# Mth938-like domain-containing protein (Spirochaetota): minibinder design notes

Target sequence, Mth938-like domain-containing protein, possibly one domain of a longer chain: MAKIDDISFAKLVSGGKVCRTTCLVFRDKIDSRWWRKTGTVYSPDDFKEVISTNPETVILGIGLLNKLTVAPETLTLFEREGIKCEVMDSQPAVDRFNALYDSGKSVVGAFHLM

Starting binder sequence: QIELDEDMSPKEVVRKLIEFARDAMKKRGLYDEEAIEVLEIVAYQIVNDEIDLEDEEDEEFFIRHVARDYGELADIFIEVLREAFEFLRRRRRQ

A model of the two together, with the target as the first chain:
């Protein structure tokens, strides 16, 4: 997979694939049909696949306009798994993801696009 | 419930869809201007053919995932966004 080429309202582009809803971007794939437990919160159960890939860093993009919250339990989960978790708005999250990607670092991003 | 004329401009269509949504939210005591702003943006993108989806299954997936972000307002989002896609399909057949 290529790094993220574009993000705007209801749109994320990577490797020629377009995501229209909240998605997961791995170094080698995108999950454009990622289903979350609730629509308004990043919850621990949402990240089972991310945990299974054991990345060094996970970036949580919380939105552009109508933002999500991150459950404290989600932060605790990543800490227990030894995964660095960075939370920010989705535009700077793309920039951060691409920086880590370009550096060859192990990274996964979650991006809310609303 | 939402009456759209195929001769309407995208701007007129969206205005009608948003009038419906505002009224529905107010009747429930759940008026949310931020939700309206998002709904308007998405409806405009749909009516202007800016959402590049290949088939109706992808449209339903998109609608459901956008709508679920809005909890108790989800059914309003579903109805509006379905009407926006339906309007686009009708106009394409002209």

Every structure and every outcome on this page is computed by a structure prediction model, and none has been checked by experiment.

1. The first candidate carries Phe61 to Gln. According to the prediction, the Phe61 to Gln variant binds the target worse than the current lead, which is still the starting binder. Phe61 sits on the binder's helix 3, where its ring lies against target Arg33. The model gives no dependable placement for Gln61, so its new contacts cannot be read. A likely reason for the loss is that Gln lacks the broad nonpolar ring that Phe sets against the Arg side chain. The starting binder stays in the lead.

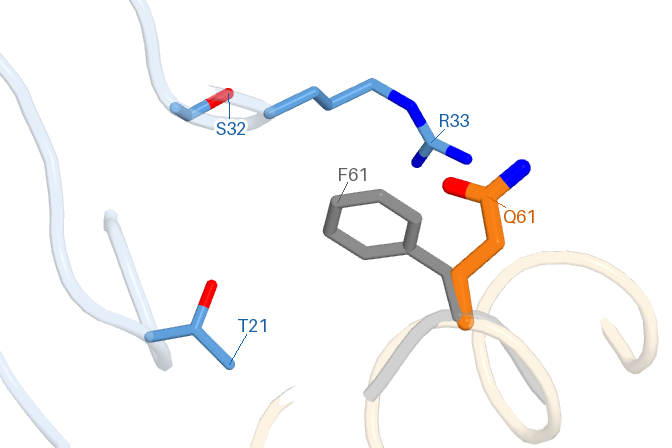
Phe61 to Gln laid onto the earlier design's pose, with the old side chain in gray, the new one in orange and target Thr21, Ser32 and Arg33 in blue. Here and below, any dashes link polar atoms that lie close in one sampled model; some don't hold up in repeat predictions, and the text doesn't count them.

2. The next candidate carries Phe61 to Ala. With this mutation, the binder appears to bind the target less tightly than the current lead. The position is the same one on helix 3, facing target Arg33. Ala is nonpolar, as Phe is, but far smaller, and the predicted loss probably reflects the missing bulk. The placement around Ala61 is uncertain, so this rests on side-chain size rather than on an observed contact. The lead does not change.

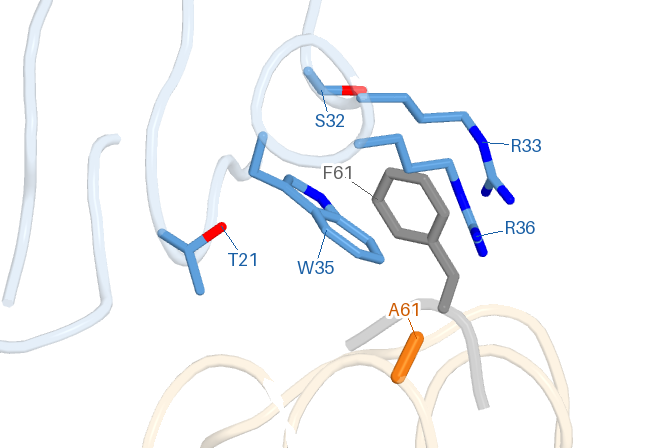
Phe61 to Ala, with target Thr21, Ser32, Arg33, Trp35 and Arg36.

3. This candidate carries two mutations, Phe61 to Tyr and Asp69 to Thr. Carrying both, the binder is, in relation to the current lead, impaired in predicted binding. Tyr61 keeps an aromatic ring near target Arg33 and adds a hydroxyl. Asp69, also on helix 3, forms a salt bridge with target Arg36 and packs against target Gly39; Thr has no charge with which to keep that salt bridge. Its loss may contribute, but the two mutations are not separated, and neither new side chain is placed reliably. The starting binder remains the lead.

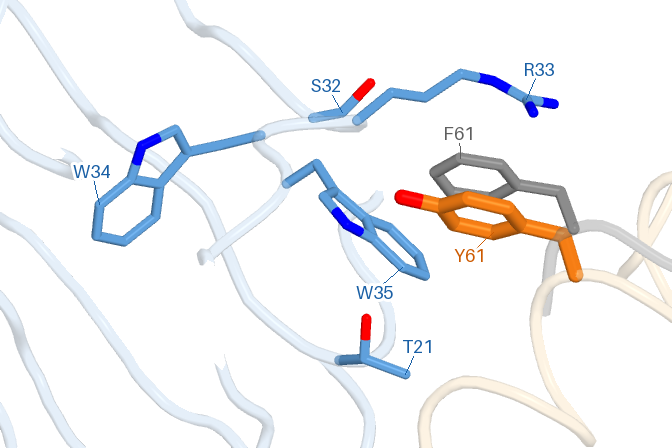
Phe61 to Tyr, with target Thr21, Ser32, Arg33, Trp34 and Trp35.

4. The mutation here is Asp58 to Ser. It is predicted to compromise affinity for the target. Asp58 lies near the start of helix 3 and forms a salt bridge with target Arg33. Ser is polar but uncharged, so it cannot replace that attraction, which is the probable reason for the loss. Where Ser58 itself settles is unclear in the model. The current lead is kept.

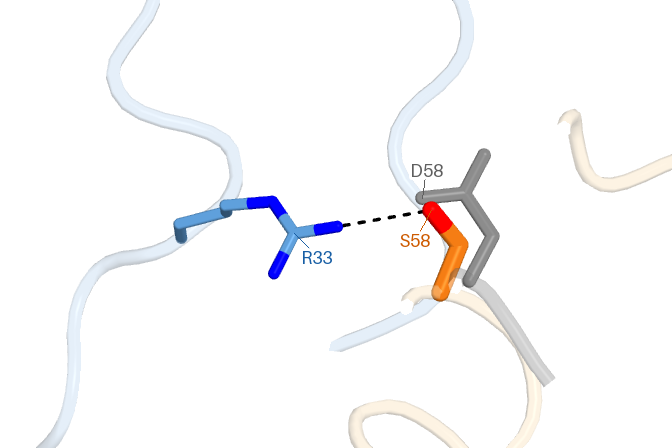
Asp58 to Ser, with target Arg33.

5. This candidate pairs Asp58 to Ser with Arg68 to Gln. Together they likely leave complex formation unaffected, by the prediction, relative to the current lead. The first mutation again gives up the salt bridge with target Arg33. The second changes a helix 3 residue that packs on target Trp35 and whose side chain hydrogen-bonds with the backbone of target Arg36 and Lys37. Since Asp58 to Ser alone is predicted to do worse, Arg68 to Gln seems to offset its cost, perhaps by removing a positive charge from a positively charged stretch of the target. Neither new side chain has a reliable placement, so the contacts cannot confirm this. The lead stays as it was.

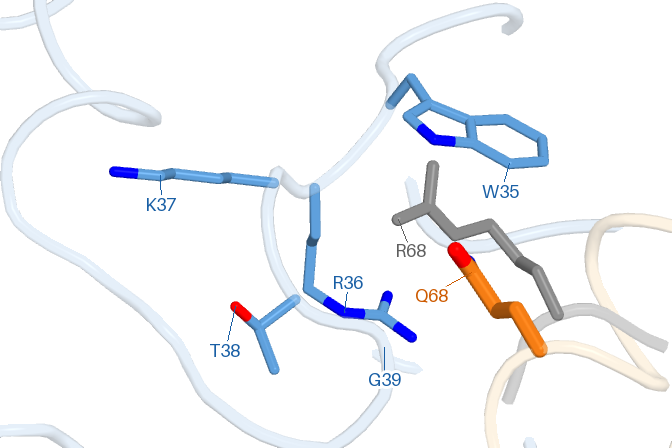
Arg68 to Gln, with target Trp35, Arg36, Lys37, Thr38 and Gly39.

6. The mutation here is His65 to Gln. According to the prediction, this variant binds the target no differently from the current lead. His65 is on helix 3 and packs on target Thr21. Gln has no ring, but it is also polar and of moderate size, which may be enough at this position. Its exact contacts are not resolved with any confidence. The starting binder is carried forward again.

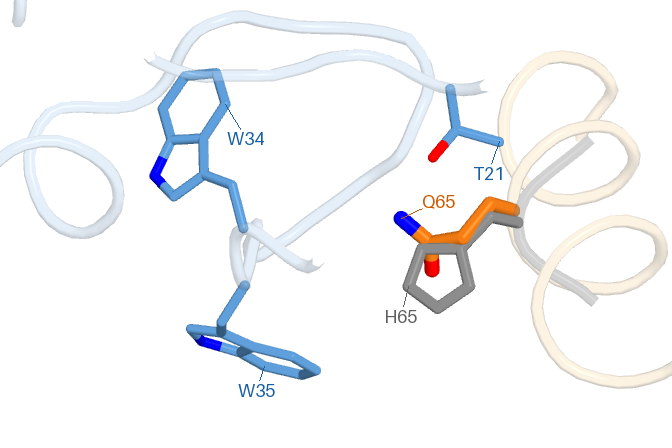
His65 to Gln, with target Thr21, Trp34 and Trp35.

7. This candidate carries Ile41 to Trp. With it, the binder appears, in the model, to bind the target less tightly than the current lead. Ile41 is on helix 2 and packs on target Phe9, close to where Val38 and Val42 of the binder meet the same residue. Trp is also hydrophobic but much larger, so crowding is a plausible cause. The model does not fix the position of Trp41, and the clash, if there is one, cannot be seen. The lead is unchanged.

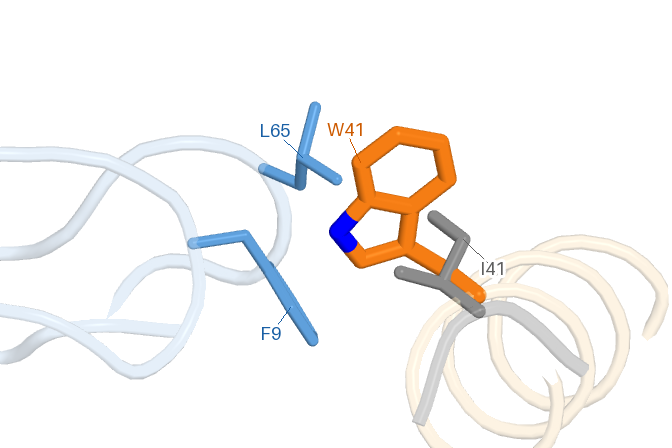
Ile41 to Trp, with target Phe9 and Leu65.

8. The mutation here is Glu34 to Thr. Carrying it, the binder is, in relation to the current lead, greatly improved in predicted binding. Glu34, on helix 2, only grazes target Asn66, whereas Thr34 packs against it. The shorter side chain may simply fit better beside Asn66. Elsewhere, binder Phe62 now packs on target Met114, and binder Arg68 reaches target Gly39 but also comes close to target Arg36, a residue of the same charge. This candidate becomes the current lead, and later mutations are made on top of Thr34.

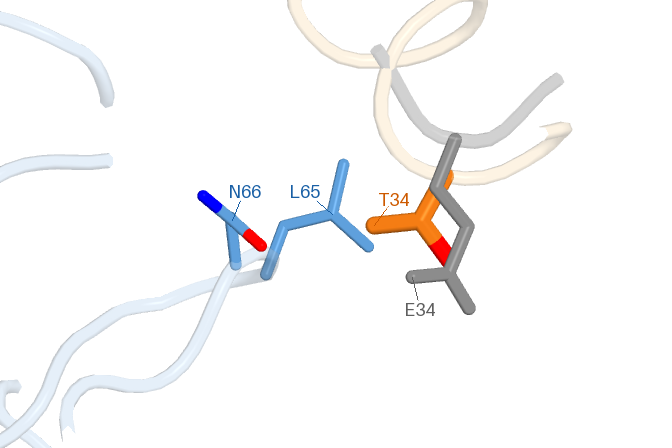
Glu34 to Thr, with target Leu65 and Asn66.

9. This candidate carries Phe61 to Asp. The mutation is predicted to compromise affinity for the target severely. In the current lead, Phe61 packs on both target Arg33 and target Trp35. Asp carries a charge that could attract Arg33, yet it has no nonpolar surface to lay against either residue, and that lack probably outweighs the attraction. The model offers no trustworthy position for Asp61. The lead with Thr34 is retained.

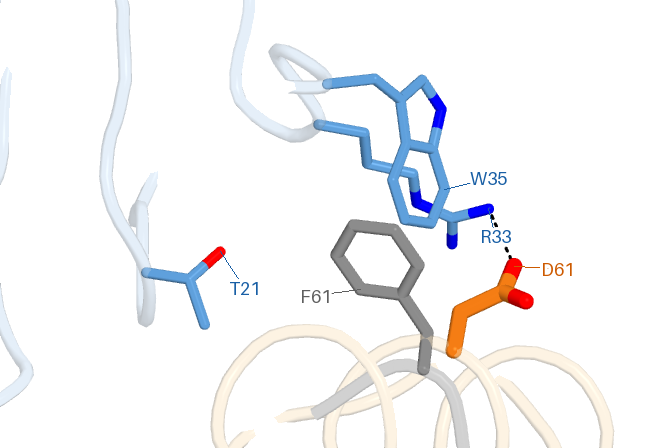
Phe61 to Asp, with target Thr21, Arg33 and Trp35.

10. The mutation here is Arg68 to His. It likely favors complex formation, and by a large margin in the prediction. Arg68 packs on target Trp35, Arg36 and Gly39 and hydrogen-bonds with the backbone of Arg36, but its positive charge sits close to that of Arg36. His68 still packs on Trp35 and Gly39, and its side chain hydrogen-bonds with the backbone of target Arg36, Lys37 and Gly39. Easing the repulsion between like charges while keeping polar contacts is the probable gain. This candidate becomes the current lead, now with Thr34 and His68.

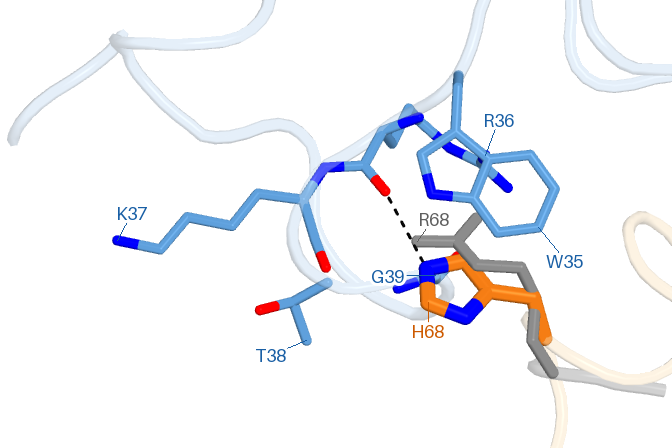
Arg68 to His, with target Trp35, Arg36, Lys37, Thr38 and Gly39.

11. This candidate carries Gln45 to Asn and Leu53 to His. According to the prediction, the double variant binds the target worse than the current lead. The side chain of Gln45, at the end of helix 2, hydrogen-bonds with the backbone of target Phe9; Asn45 has no lasting contact with the target. Asn is shorter, so it may not reach. Leu53, in the loop before helix 3, makes only slight contact with target Arg20, and so does His53. The lost hydrogen bond is the clearer change, but the mutations were not tested apart here. The lead holds.

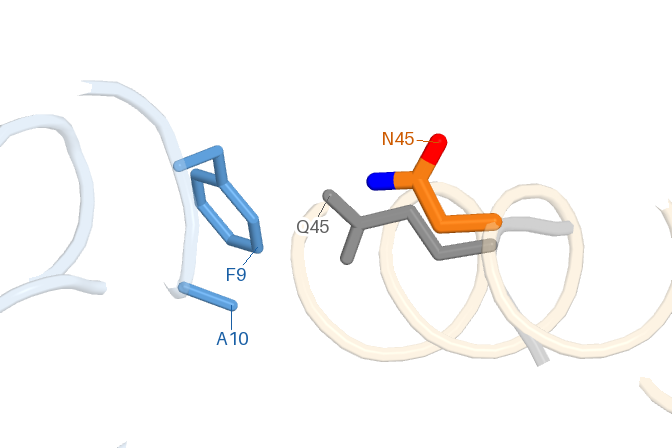
Gln45 to Asn, with target Phe9 and Ala10.

12. The mutation here is Asp52 to Thr. With it, the binder appears, by prediction, to bind the target less tightly than the current lead. Asp52 is in the same loop and only brushes target Arg20, as does Thr52. The contacts therefore explain little. One possibility is that Asp's negative charge helps near the positive Arg20 even without a firm contact. The lead is not replaced.

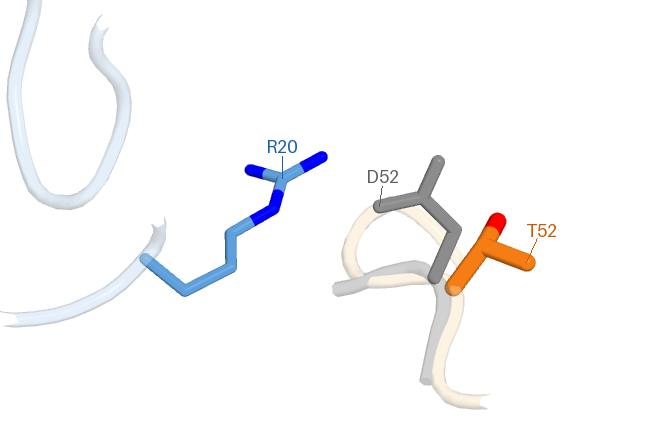
Asp52 to Thr, with target Arg20.

13. This candidate carries Phe61 to Val and Phe62 to Val. Carrying both, the binder is, in relation to the current lead, badly impaired in predicted binding. On helix 3, Phe61 packs on target Arg33 and Trp35, while Phe62 packs on target Arg20, Thr21 and Met114. Val is nonpolar but smaller and has no ring, so much of that surface is probably lost. The share owed to each position is unknown, and neither Val is confidently placed. The lead stays.

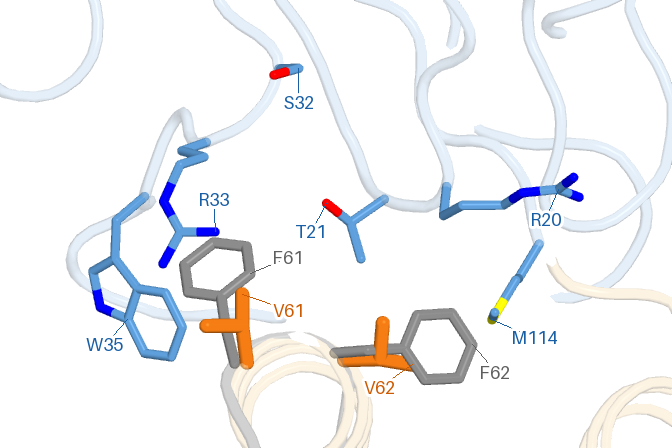
Phe61 to Val and Phe62 to Val laid onto the earlier design's pose, with target Arg20, Thr21, Ser32, Arg33, Trp35 and Met114.

14. The mutation here is Leu53 to Asn. It is predicted to compromise affinity for the target. Leu53 touches target Arg20 only lightly, and Asn53 keeps no lasting contact. Nearby, binder Ile51 also stops packing on Arg20. Asn is more polar than Leu and may suit this loop less well, though such slight contacts leave much of the result unexplained. The current lead is kept.

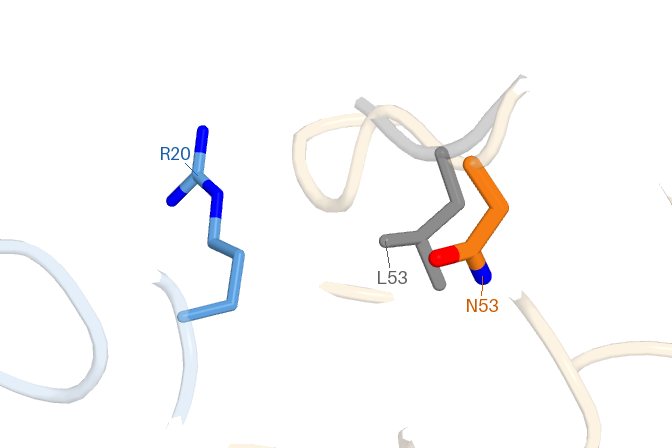
Leu53 to Asn, with target Arg20.

15. This candidate carries His65 to Lys. It likely leaves complex formation unaffected, according to the model. His65 packs on target Thr21, Thr22 and Trp35, and its side chain hydrogen-bonds with the backbone of target Trp34. Lys65 keeps the packing on Thr21 and Trp35 and the bond to Trp34, and adds hydrogen bonds to Thr21 and to the backbone of Thr22. Binder Asp69 also gains packing on target His112. Lys is polar enough to preserve the hydrogen bonding, which may be why little changes. The lead remains.

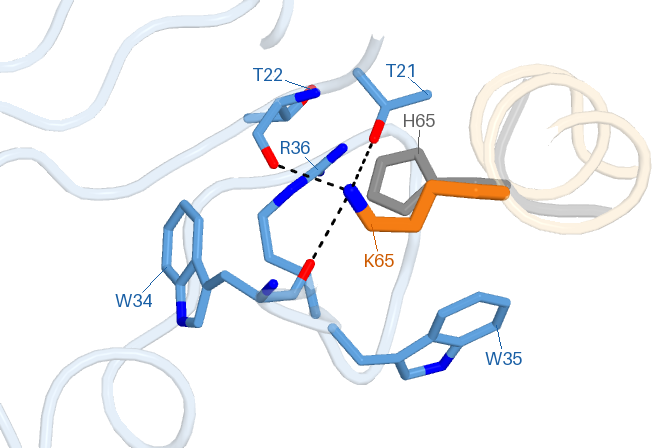
His65 to Lys, with target Thr21, Thr22, Trp34, Trp35 and Arg36.

16. The mutation here is Thr34 to Asp. According to the prediction, this variant binds the target no differently from the current lead. Thr34 packs on target Asn66, and Asp34 has no stable contact of its own. Meanwhile binder Glu37, one helical turn along, begins to pack on target Leu65. That gain may balance the loss. The lead keeps Thr34.

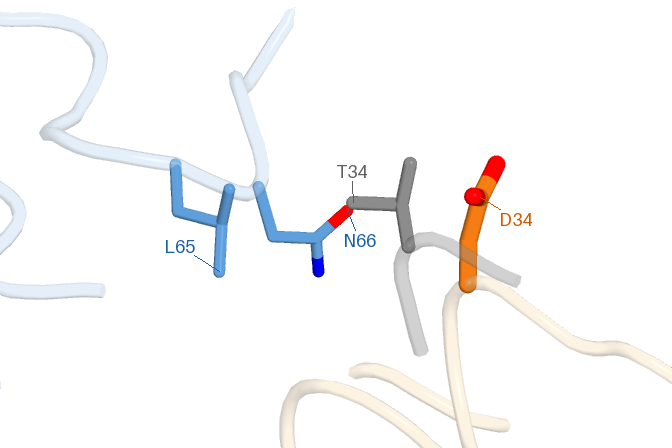
Thr34 to Asp, with target Leu65 and Asn66.

17. This candidate carries His65 to Ile. With it, the binder appears, in the prediction, to bind the target far less tightly than the current lead. Ile65 still packs on target Thr21 and Trp35, but the packing on Thr22 and the hydrogen bond with the backbone of Trp34 are gone. The nonpolar Ile side chain cannot form that bond, which is the likely reason for the loss. Binder Ile51 also loses its packing on target Arg20. The lead is unchanged.

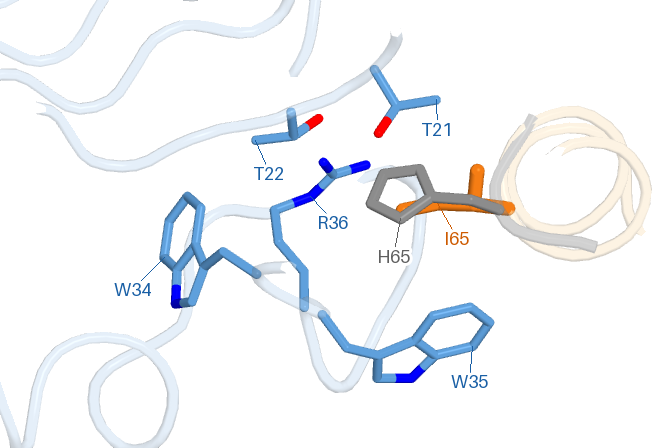
His65 to Ile, with target Thr21, Thr22, Trp34, Trp35 and Arg36.

18. This candidate carries Glu37 to Asp and Val66 to Ile. Carrying both, the binder is, in relation to the current lead, impaired in predicted binding. Glu37, on helix 2, touches target Leu65 only faintly, and so does Asp37. Val66, on helix 3, packs on target Met114, and Ile66 does too, but binder Phe62 loses its own packing on Met114. The larger Ile may disturb that neighbor, though the pair does not show which mutation is responsible. The lead stays in place.

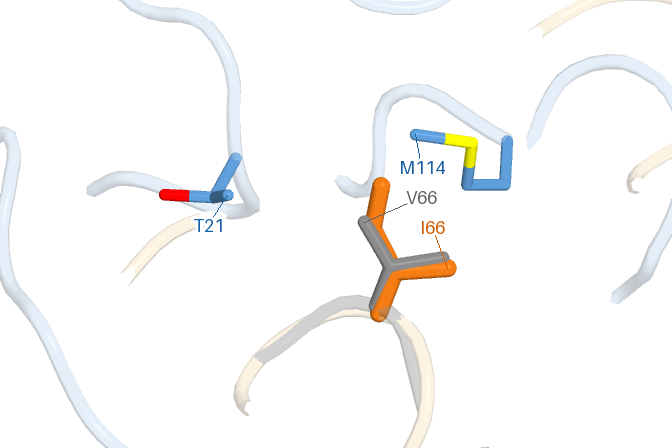
Val66 to Ile, with target Thr21 and Met114.

19. This candidate carries Ile51 to Gly and Tyr70 to Asn. Together the mutations are predicted to boost affinity for the target, a plain improvement on the current lead. In the loop, Ile51 packs on target Arg20, while Gly51 hydrogen-bonds to Arg20 through its own backbone. At the end of helix 3, Tyr70 both packs on and hydrogen-bonds with target Asn66; the smaller Asn70 keeps the hydrogen bond. Binder Val38 now packs on Asn66, and binder Asp69 on target His112. Less bulk at position 70 may make room near Asn66, but the two mutations are not separated. This candidate becomes the current lead.

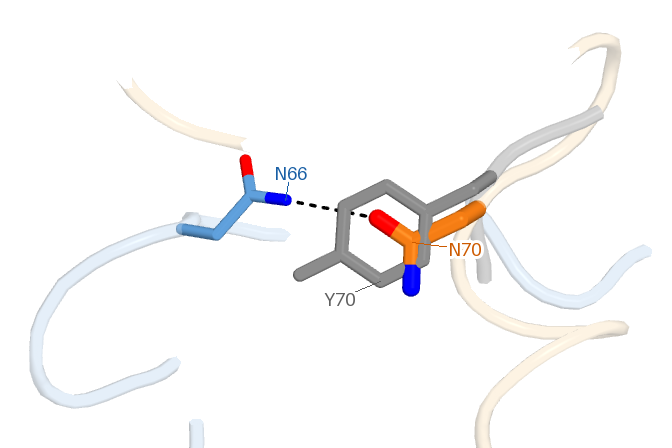
Tyr70 to Asn, with target Asn66.

The last candidate is the best design overall. It differs from the starting binder by Glu34 to Thr, Ile51 to Gly, Arg68 to His and Tyr70 to Asn, and is predicted to bind far better than it. The model is confident of its interface.

Final binder sequence: QIELDEDMSPKEVVRKLIEFARDAMKKRGLYDETAIEVLEIVAYQIVNDEGDLEDEEDEEFFIRHVAHDNGELADIFIEVLREAFEFLRRRRRQ

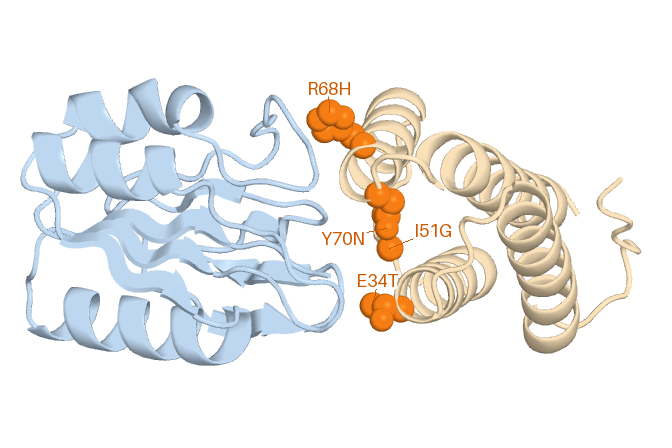
The whole final complex, with the target in pale blue, the binder in pale orange and the side chains that differ from the start as orange spheres.

## What this target wants from a binder

The predictions favor a binder whose helix 3 covers the target's Arg33 to Gly39 stretch while helix 2 covers Phe9, Leu65 and Asn66. Position 61 favors Phe: Gln, Ala and Asp all do worse alone, and Tyr and Val do worse in company with other mutations. Phe62 packs well on Arg20, Thr21 and Met114, but its own importance is not isolated.

Position 65 favors a polar side chain able to hydrogen-bond. His, Gln and Lys are predicted to be about equal, while Ile is much worse. Position 68 favors His over Arg, so a full positive charge facing Arg36 and Lys37 is best avoided. Negative charge suits position 58, opposite Arg33, and probably position 69, opposite Arg36, though Asp69 was changed only alongside Phe61.

On helix 2, position 34 favors a side chain shorter than Glu, with Thr and Asp about equal. Position 41 favors Ile over the bulky Trp. Gln45 appears useful for its bond to the Phe9 backbone, but its replacement was tested only together with a change at Leu53. In the loop facing Arg20, the predictions favor keeping Asp52 and Leu53, despite their slight contacts.

Gly51 and Asn70 are favored as a pair, and which of them matters more is open. Val66 is best left alone until Ile is tried there by itself.